The target is the iron-sulfur cluster biosynthesis transcriptional regulator SufR, from Cyanobacteriota.

Target sequence: MESTTGIVASSTTKEEILRYLVRRAGATAQEIAGDFEISAQAVRRHLKDLEEEGLVQFQMVRGGMGRPQHTYELTARGRSRLPAGYDRLAVGLLGSLLGTLPPEQAEQVLHKHWQDKGEAYARLLGAAPLGDRLARLAGLRREEGYVVAWQMGADGAGLYTEFNCAIARVAESFPGVCGHELTMFGAALPDCEVTRTHWTMGGDPRCGYRMVPR

Starting nanobody, numbered sequentially rather than by an antibody scheme: QVQLVESGGGVVQPGRSLRLSCAASGSISSIIMMGWYRQAPGKQRELVASIVTADGYTNYADSVKGRFTISRDNSKNTMYLQMNSLKPEDTAVYYCYAYTLEVADDEWVLGNDYWGQGTQVTVSS

Backbone model:
């Protein structure tokens, strides 16, 4: 069954096919069609389009006796086109929980999460000099998808900037969420005073921090 | 203040290579990241590649991964973009970029953007 607004539904359906393939080692058109409200024929059409865009590829896999089947998988380009599917689920679920809870309880949940995350970073960073800890922290944040630049200043303070916001969609609905990253960095560097230098809510597209040893 | 001067642009055929250079001068110790942006006619300026001063970490736009390489020569304060396997869609003005963090009055830290004048890269037969 195909959508009555094919162009818009095709774009949405193509995105859903890409997200389906992110989570699986590969799939046939029949397997994909089993999870969607469209025919296997429509799925093959979308897969052909995605292949022409360089986002998927197929391999011939023997499906038992005799006849090989096309098993589709993402290319490197296709994998990088979409964020990991769990990020979207996590943001949506968090938004639902925060929209349901009384504000005081929502704040307690956010504080605990970010405090715990900062404390976990502190354990990973250890007691090394601040510069070494910032290098390690930048590595950890980059693994989480942040674009990070940092430097030690001549005064011994750390200067640290993240150029993207992983929780921007949640922050649009729950503005207090942005304050908790400052809490997290403070917990990650318990021997430092951590202050914001610039942030998205202050009109800058980036979030910057100054980290001064006590 | 930081001054950025690009060179190396030109007209090339598809599949060929170019190397862009960007020399930085002035308050270069305040630079924490350098990079290349590009802007095709009628489009917004987009990040192509960046390199972090402190640890050399590099980042690339998906459209150029595997074809372009950003690097830095600290002895010359010069950043390079090696552009291989050029395609017509790489046609754009390429801008050198630097991001600095500087101390302001009352110990506030300011993030500043610096841009070069741009160098044209044209990929056509």
């Amino acid at each position: 069954m195909e959508s009555t607004t094919g162009i818009v539904a095709s774009s949405t359906t193509k995105e859903e096919i890409l997200r389906y393939l992110v989570r699986r080692a590969g799939a046939t058109a029949q397997e994909i069609a089993g999870d969607f409200e469209i025919s296997a024929q429509a799925v093959r059409r979308h897969l052909k389009d995605l292949e022409e865009e360089g986002l998927v590829q197929f391999q011939m896999v023997r499906g038992g006796m005799g006849r090989p089947q096309h098993t589709y998988e993402l290319t490197a380009r296709g994998r990088s086109r979409l964020p990991a599917g769990y990020d979207r689920l996590a943001v949506g679920l968090l938004g639902s929980l925060l929209g349901t809870l009384p504000p005081e309880q929502a704040e307690q949940v956010l504080h605990k999460h970010w405090q715990d995350k900062g404390e976990a970073y502190a354990r990973l960073l250890g007691a090394a000099p601040l510069g070494d800890r910032l290098a390690r922290l930048a590595g950890l944040r980059r693994e989480e998808g942040y674009v990070v630049a940092w430097q030690m200043g001549a005064d011994g303070a750390g200067l640290y900037t993240e150029f993207n916001c992983a929780i921007a969609r949640v922050a649009e609905s729950f503005p207090g969420v942005c304050g908790h990253e400052l809490t997290m960095f403070g917990a990650a560097l318990p021997d430092c005073e951590v202050t914001r230098t610039h942030w998205t809510m202050g009109g800058d597209p980036r979030c910057g921090y100054r980290m001064v040893p006590r | 203040q930081v001054q950025l001067v690009e060179s190396g642009g030109g007209v090339v055929q598809p599949g060929r290579s170019l190397r862009l250079s960007c020399a930085a001068s002035g308050s270069i110790s305040s630079i924490i990241m350098m990079g290349w942006y590009r802007q095709a006619p009628g489009k917004q300026r987009e990040l192509v590649a960046s390199i972090v001063t402190a640890d050399g970490y590099t980042n690339y736009a998906d459209s150029v991964k595997g074809r372009f390489t950003i690097s830095r020569d600290n002895s010359k304060n010069t950043m390079y973009l090696q552009m291989n396997s050029l395609k017509p869609e790489d046609t754009a003005v390429y801008y050198c970029y630097a991001y600095t963090l500087e101390v302001a009055d009352d110990e506030w830290v300011l993030g500043n953007d610096y841009w070069g004048q741009g160098t044209q890269v044209t990929v056509s037969s």

All structures and binding outcomes described here were predicted by computer, not measured.

## Candidate 1: positions 52 and 109

The first candidate combined V52->I in CDR2 with V109->Q in CDR3. The binder's V52 lay against target A149, and its V109 against target L159, T197 and R210.

It ranked worse than the starting nanobody, which remained the working design. No reliable binding pose emerged. Isoleucine may have crowded its site, or polar glutamine may have been a poor partner for target L159.

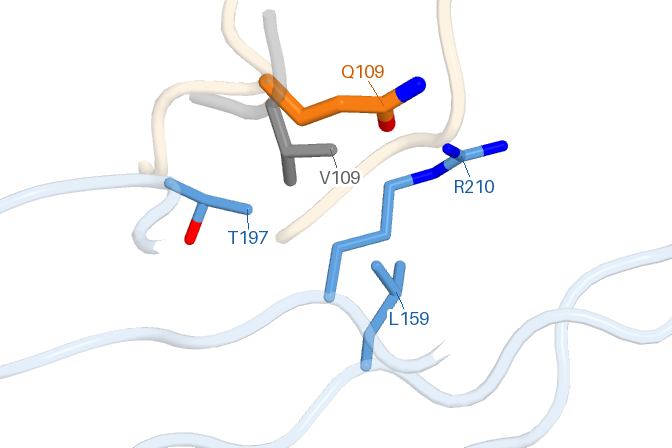
V109->Q beside target L159, T197 and R210, with the old side chain gray, the new one orange and target residues blue. These views use one predicted model apiece and draw its polar contacts as dashes; the text goes by what most predictions agree on, which may be fewer bonds.

## Candidate 2: positions 97 and 99

Y97->R and Y99->P both altered CDR3. The binder's Y97 hydrogen-bonded to target R206, while its Y99 rested on target T161, F163 and R206.

The pair ranked worse and could not be placed with confidence. Arginine would bring a positive charge toward target R206, and proline removes a broad ring while constraining the backbone. Either could have been responsible.

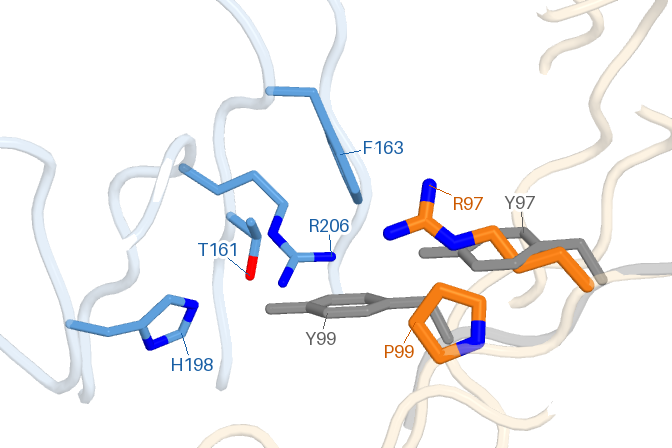
Y97->R and Y99->P, overlaid on the earlier pose near target T161, F163 and R206.

## Candidate 3: positions 101 and 109

Next came L101->I and V109->I in CDR3. Both original residues touched target L159, and the binder's V109 also met target T197 and R210.

The ranking barely moved, so neither replacement was kept. In a shifted pose, the binder's I101 still touched target L159, while its I109 retained only target T197 and R210. Exchanging similar hydrophobic side chains appeared tolerable here.

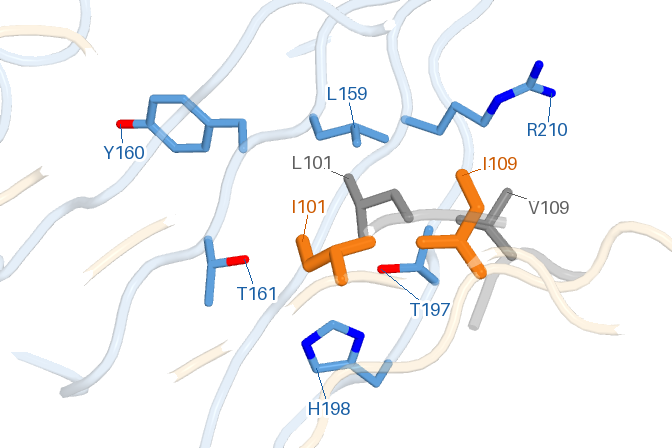
L101->I and V109->I near target L159, T197 and R210.

## Candidate 4: positions 55 and 109

D55->I in CDR2 accompanied V109->N. The binder's D55 formed a salt bridge with target R142 and a hydrogen bond to target W150, while its V109 lay against target L159, T197 and R210.

This candidate ranked worse, and its placement was uncertain. Isoleucine can make neither of aspartate's polar interactions, a plausible cost, though asparagine also made position 109 polar.

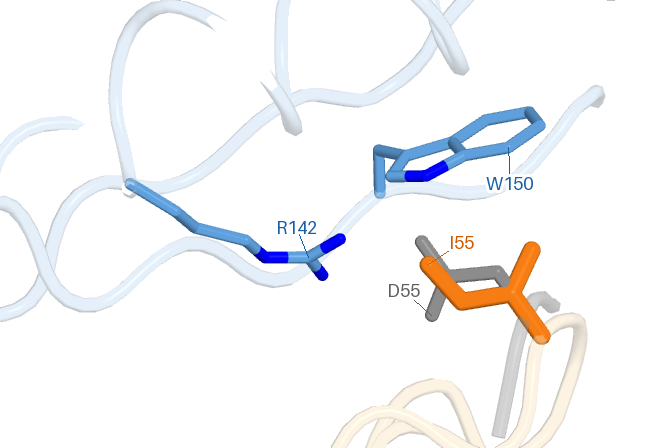
D55->I, overlaid on the earlier pose beside target R142 and W150.

## Candidate 5: positions 52 and 55

Here V52->Q was paired with D55->I, changing the CDR2 residues that touched target A149 and bonded to target R142 and W150, respectively.

A worse ranking followed, without a dependable pose. The lost salt bridge was again a suspect, but glutamine may also have been too long for the space beside target A149.

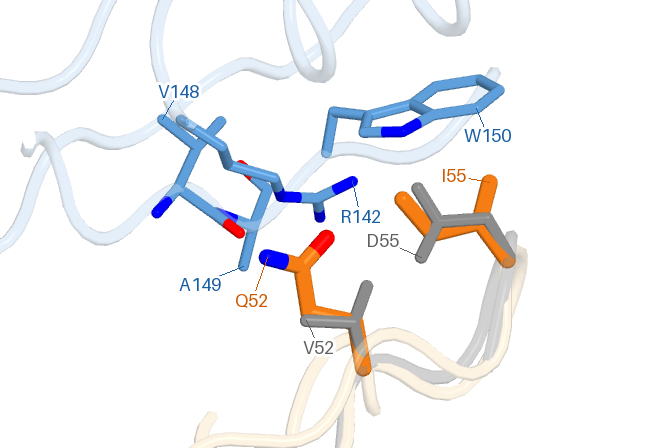
V52->Q and D55->I, overlaid on the earlier pose near target R142, A149 and W150.

## Candidate 6: positions 55 and 57

D55->N and Y57->E changed two CDR2 neighbors of target R142. The aspartate paired with its charge, and the tyrosine lay against it.

The candidate ranked worse, with no trustworthy pose. Asparagine keeps aspartate's shape but lacks its charge. Moving the acid to binder position 57 evidently did not compensate, perhaps because it also removed an aromatic ring.

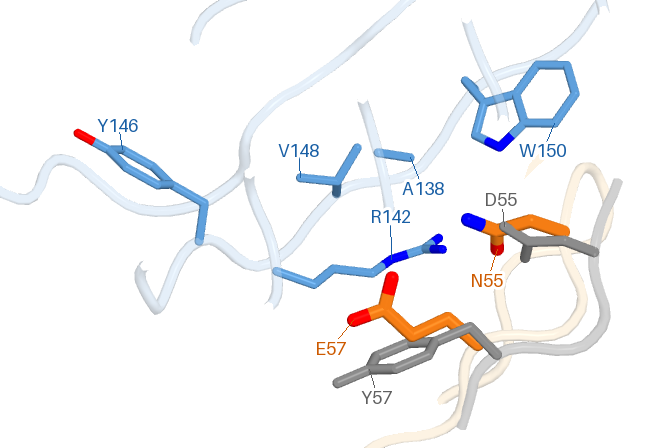
D55->N and Y57->E, overlaid on the earlier pose near target R142 and W150.

## Candidate 7: positions 54 and 57

A54->K and Y57->W enlarged two CDR2 side chains. The binder's A54 touched target W150, and its Y57 touched target R142.

This combination ranked far better and became the working design. The binder's K54 stayed against target W150, while its W57 covered both target R142 and V147. As the pose shifted, binder I32 traded target Q151 for F163, and binder D55 lost its hydrogen bond to target W150. Tryptophan's larger ring suits both an arginine's flat charged group and a hydrophobic valine. That may explain the gain, although the replacements were not tested separately.

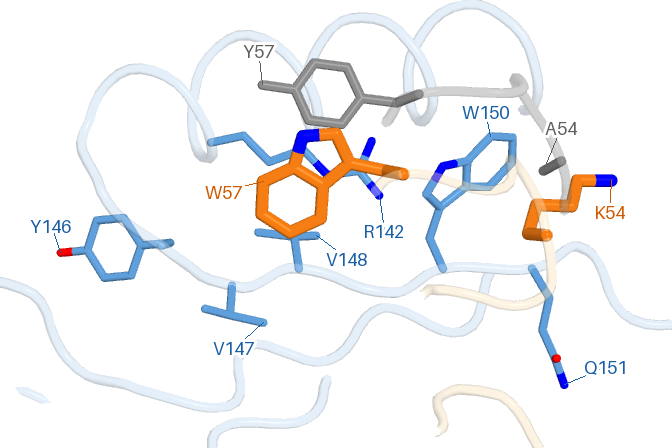
A54->K and Y57->W near target R142, V147 and W150.

## Candidate 8: positions 50 and 110

S50->G in CDR2 came with L110->N in CDR3. The serine only grazed target V147, and the leucine only brushed target W199.

The result ranked worse than the working design. Neither new residue held a steady contact, and the pose moved. Binder L47 and N59 reached target V147, and binder Y97 met target F163 as binder I32 left it. These contacts do not clearly explain the decline.

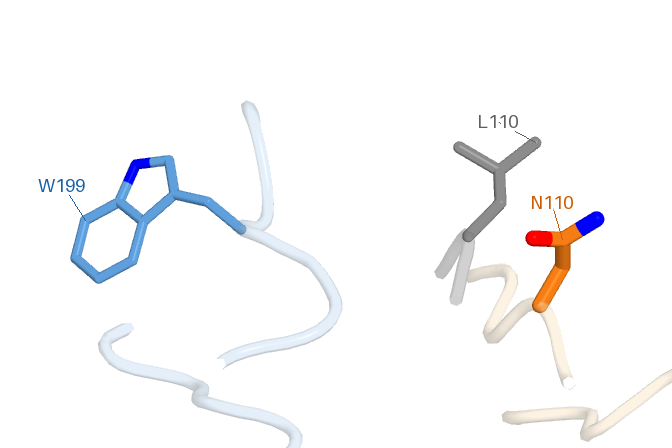
L110->N beside target W199.

## Candidate 9: positions 32 and 101

The replacements were I32->L in CDR1 and L101->M in CDR3. The binder's I32 sat against target A149 and F163, and its L101 against target L159.

The pair ranked better, and both were carried forward. The binder's L32 now lay along target strand residues A149, W150 and Q151, while its M101 kept target L159. In the adjusted pose, binder D55 regained its hydrogen bond to target W150, binder Y99 formed one to target T161, and binder V109 touched target L159. Reshaping these hydrophobic side chains may have let the loops settle more closely against the strands.

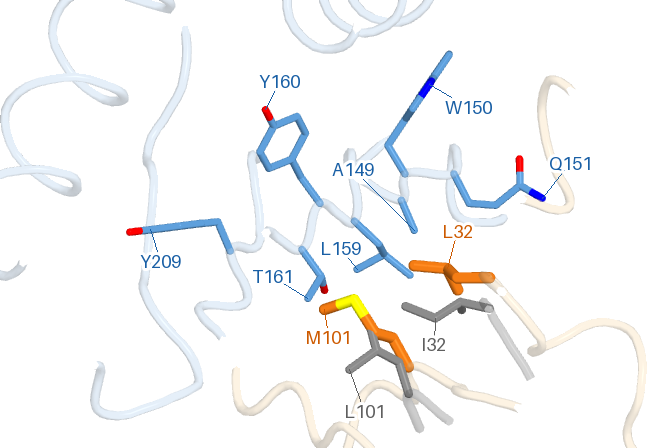
I32->L and L101->M near target A149, W150, Q151 and L159.

## Candidate 10: positions 33 and 55

M33->V in CDR1 was tried with D55->S. The methionine contacted target F163, and the aspartate held its salt bridge to target R142 and hydrogen bond to target W150.

This candidate ranked far worse and yielded no convincing pose. Valine may have been too short to reach target F163, and serine cannot form a salt bridge.

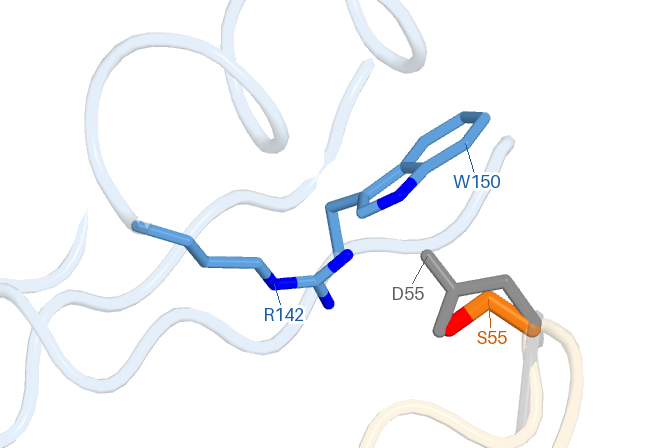
D55->S, overlaid on the earlier pose beside target R142 and W150.

## Candidate 11: positions 99 and 111

Y99->L and G111->T both fell in CDR3. The tyrosine lay against target T161 and F163 and hydrogen-bonded to the threonine, while the glycine skimmed target H198.

The ranking was far worse, and the binding arrangement was unresolved. Leucine's shorter reach may have left target F163 poorly covered, though a contribution from the new threonine could not be excluded.

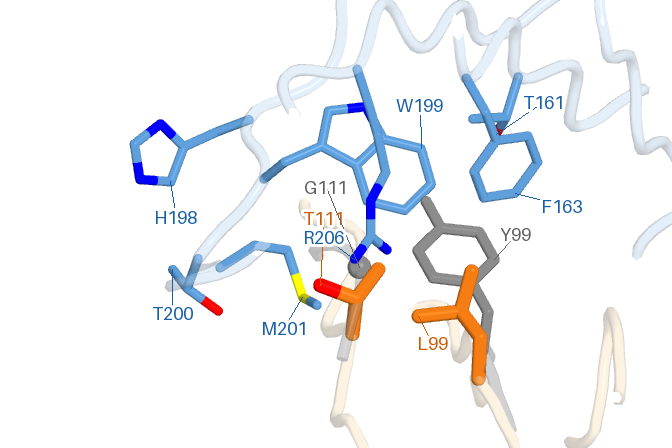
Y99->L and G111->T near target T161, F163 and H198.

## Candidate 12: positions 57 and 101

W57->Y and M101->L restored two starting residues. The binder's W57 covered target R142 and V147, and its M101 touched target L159.

Together the reversions ranked far worse, leaving no reliable pose. This suggested that the broad tryptophan, the flexible methionine or both mattered to the working design.

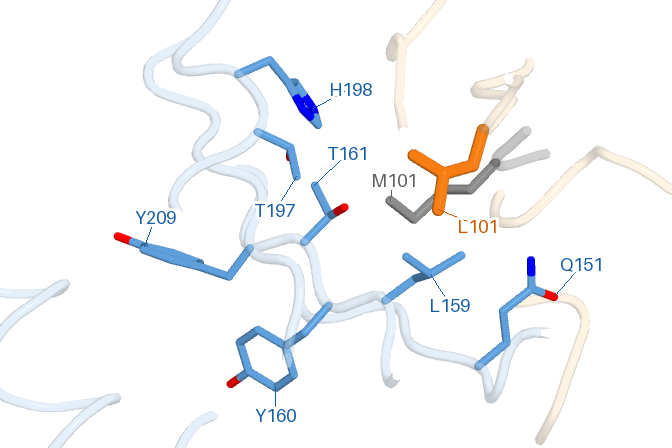
M101->L near target Q151, L159 and T161.

## Candidate 13: positions 52 and 111

V52->S was combined with G111->I. The valine rested on target A149, and the glycine made only slight contact with target H198.

The candidate ranked about the same and was not adopted. The binder's S52 kept target A149 and hydrogen-bonded to target R142, while its I111 met target T197 and H198. Elsewhere, binder S29 gained a backbone hydrogen bond with target Q151, and binder N59 and V103 reached target V147 and L159, respectively. Serine's small size probably helped it fit, but the extra contacts brought no clear advantage.

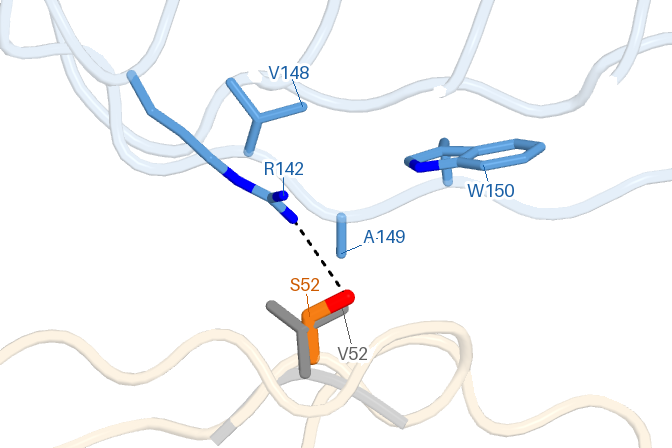
V52->S near target R142 and A149.

## Candidate 14: positions 52 and 109

V52->N and V109->Q put amides in place of two valines, the first touching target A149 and the second target L159, T197 and R210.

The pair ranked worse. The binder's N52 hydrogen-bonded to the backbone of target V148, but its Q109 only grazed target L159. The pose shifted, bringing binder L47 and N59 to target V147. Binder L32 lost target A149 and W150, binder K54 also lost target W150, and binder K87 approached the like-charged target K14. Lost packing and possible repulsion may have outweighed the new bond.

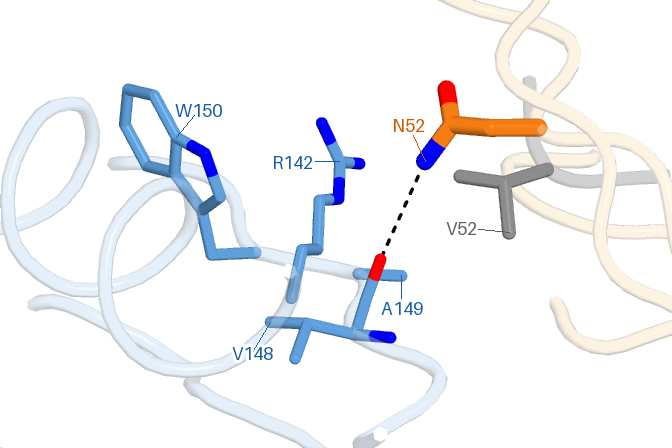
V52->N near target V148, A149 and W150.

## Candidate 15: positions 54 and 99

K54->A restored the original alanine, while Y99->F removed a hydroxyl group. The lysine touched target W150. The tyrosine lay against target T161 and F163 and hydrogen-bonded to the threonine.

This candidate ranked better and became the working design. The binder's A54 touched target W150 and Q151, and its F99 gave up the hydrogen bond but added target W199 to its contacts. With the shift in pose, framework Y37 and CDR3 Y97 reached target M201, and the latter also met target F163. Binder L32 lost target A149, and binder V109 lost target L159 and T197. Fuller coverage of the hydrophobic patch may have driven the gain. Lysine was evidently dispensable, which pointed toward tryptophan as the useful change in candidate 7.

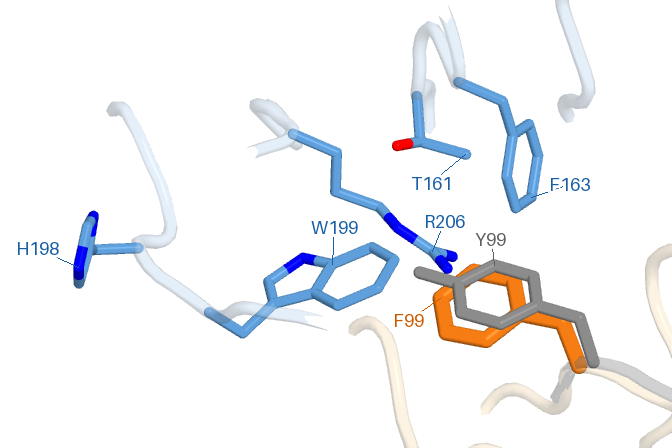
Y99->F near target T161, F163 and W199.

## Candidate 16: positions 99 and 110

F99->K was paired with L110->I. The binder's F99 contacted target T161, F163 and W199, and its L110 now lay against target L159 and G208.

The ranking was essentially unchanged, so the working design stayed. The binder's K99 kept target F163 and W199 but lost T161, while its I110 added target Y160 and T161. Lysine's long hydrocarbon stem may have partly substituted for the ring, or isoleucine may have offset a loss.

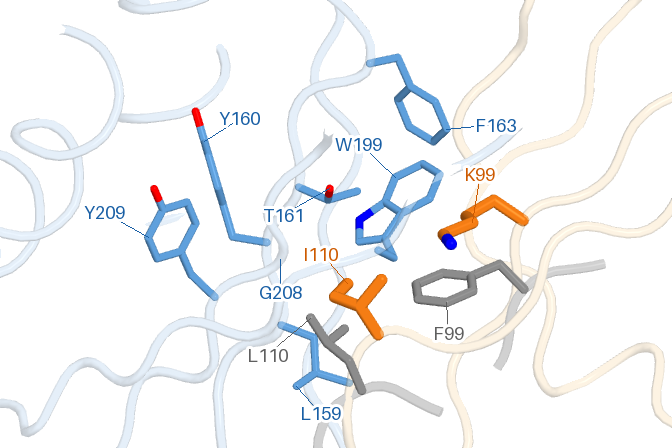
F99->K and L110->I near target L159, T161, F163 and W199.

## The resulting design and the target's preferences

Candidate 15 was the best overall, ranking far better than the start with a confidently predicted interface. It carried I32->L, Y57->W, Y99->F and L101->M.

Final sequence: QVQLVESGGGVVQPGRSLRLSCAASGSISSILMMGWYRQAPGKQRELVASIVTADGWTNYADSVKGRFTISRDNSKNTMYLQMNSLKPEDTAVYYCYAFTMEVADDEWVLGNDYWGQGTQVTVSS

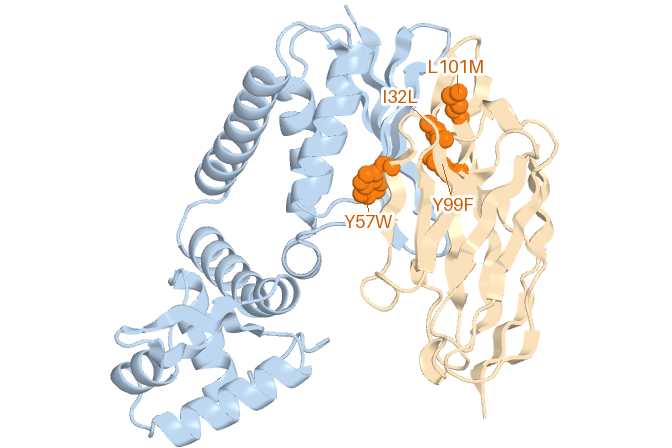
The whole final complex, with the target pale blue, the binder pale orange and side chains that differ from the start as orange spheres.

The predictions favored an acid and a broad aromatic ring at target R142. Binder D55 supplied the salt bridge, and binder W57 extended to target V147. Along the neighboring target strand, from A149 to Q151, they favored leucine at binder position 32, a small valine or serine at 52, and nothing more than alanine at 54.

The target's hydrophobic patch of F163, W199 and M201 was covered by binder M33, Y97 and F99, with framework Y37 and W115 and CDR3 D113 also meeting target M201. Binder position 99 seemed to need reach, since phenylalanine, tyrosine and lysine were accommodated while candidates with leucine or proline ranked lower. Target L159 suited hydrophobic partners, methionine at binder position 101 and leucine or isoleucine at 110. Binder E107 formed a salt bridge with target R210, and binder W108 lay along target G153 to D155, though neither was varied.

Because replacements came in pairs, the warnings are inferences. The predictions disfavored removing the charge at binder position 55, enlarging 52, and placing polar amides at 109 or 110. They favored keeping the salt bridge to target R142 and fitting hydrophobic side chains closely to the target's strands, rather than simply adding hydrogen bonds.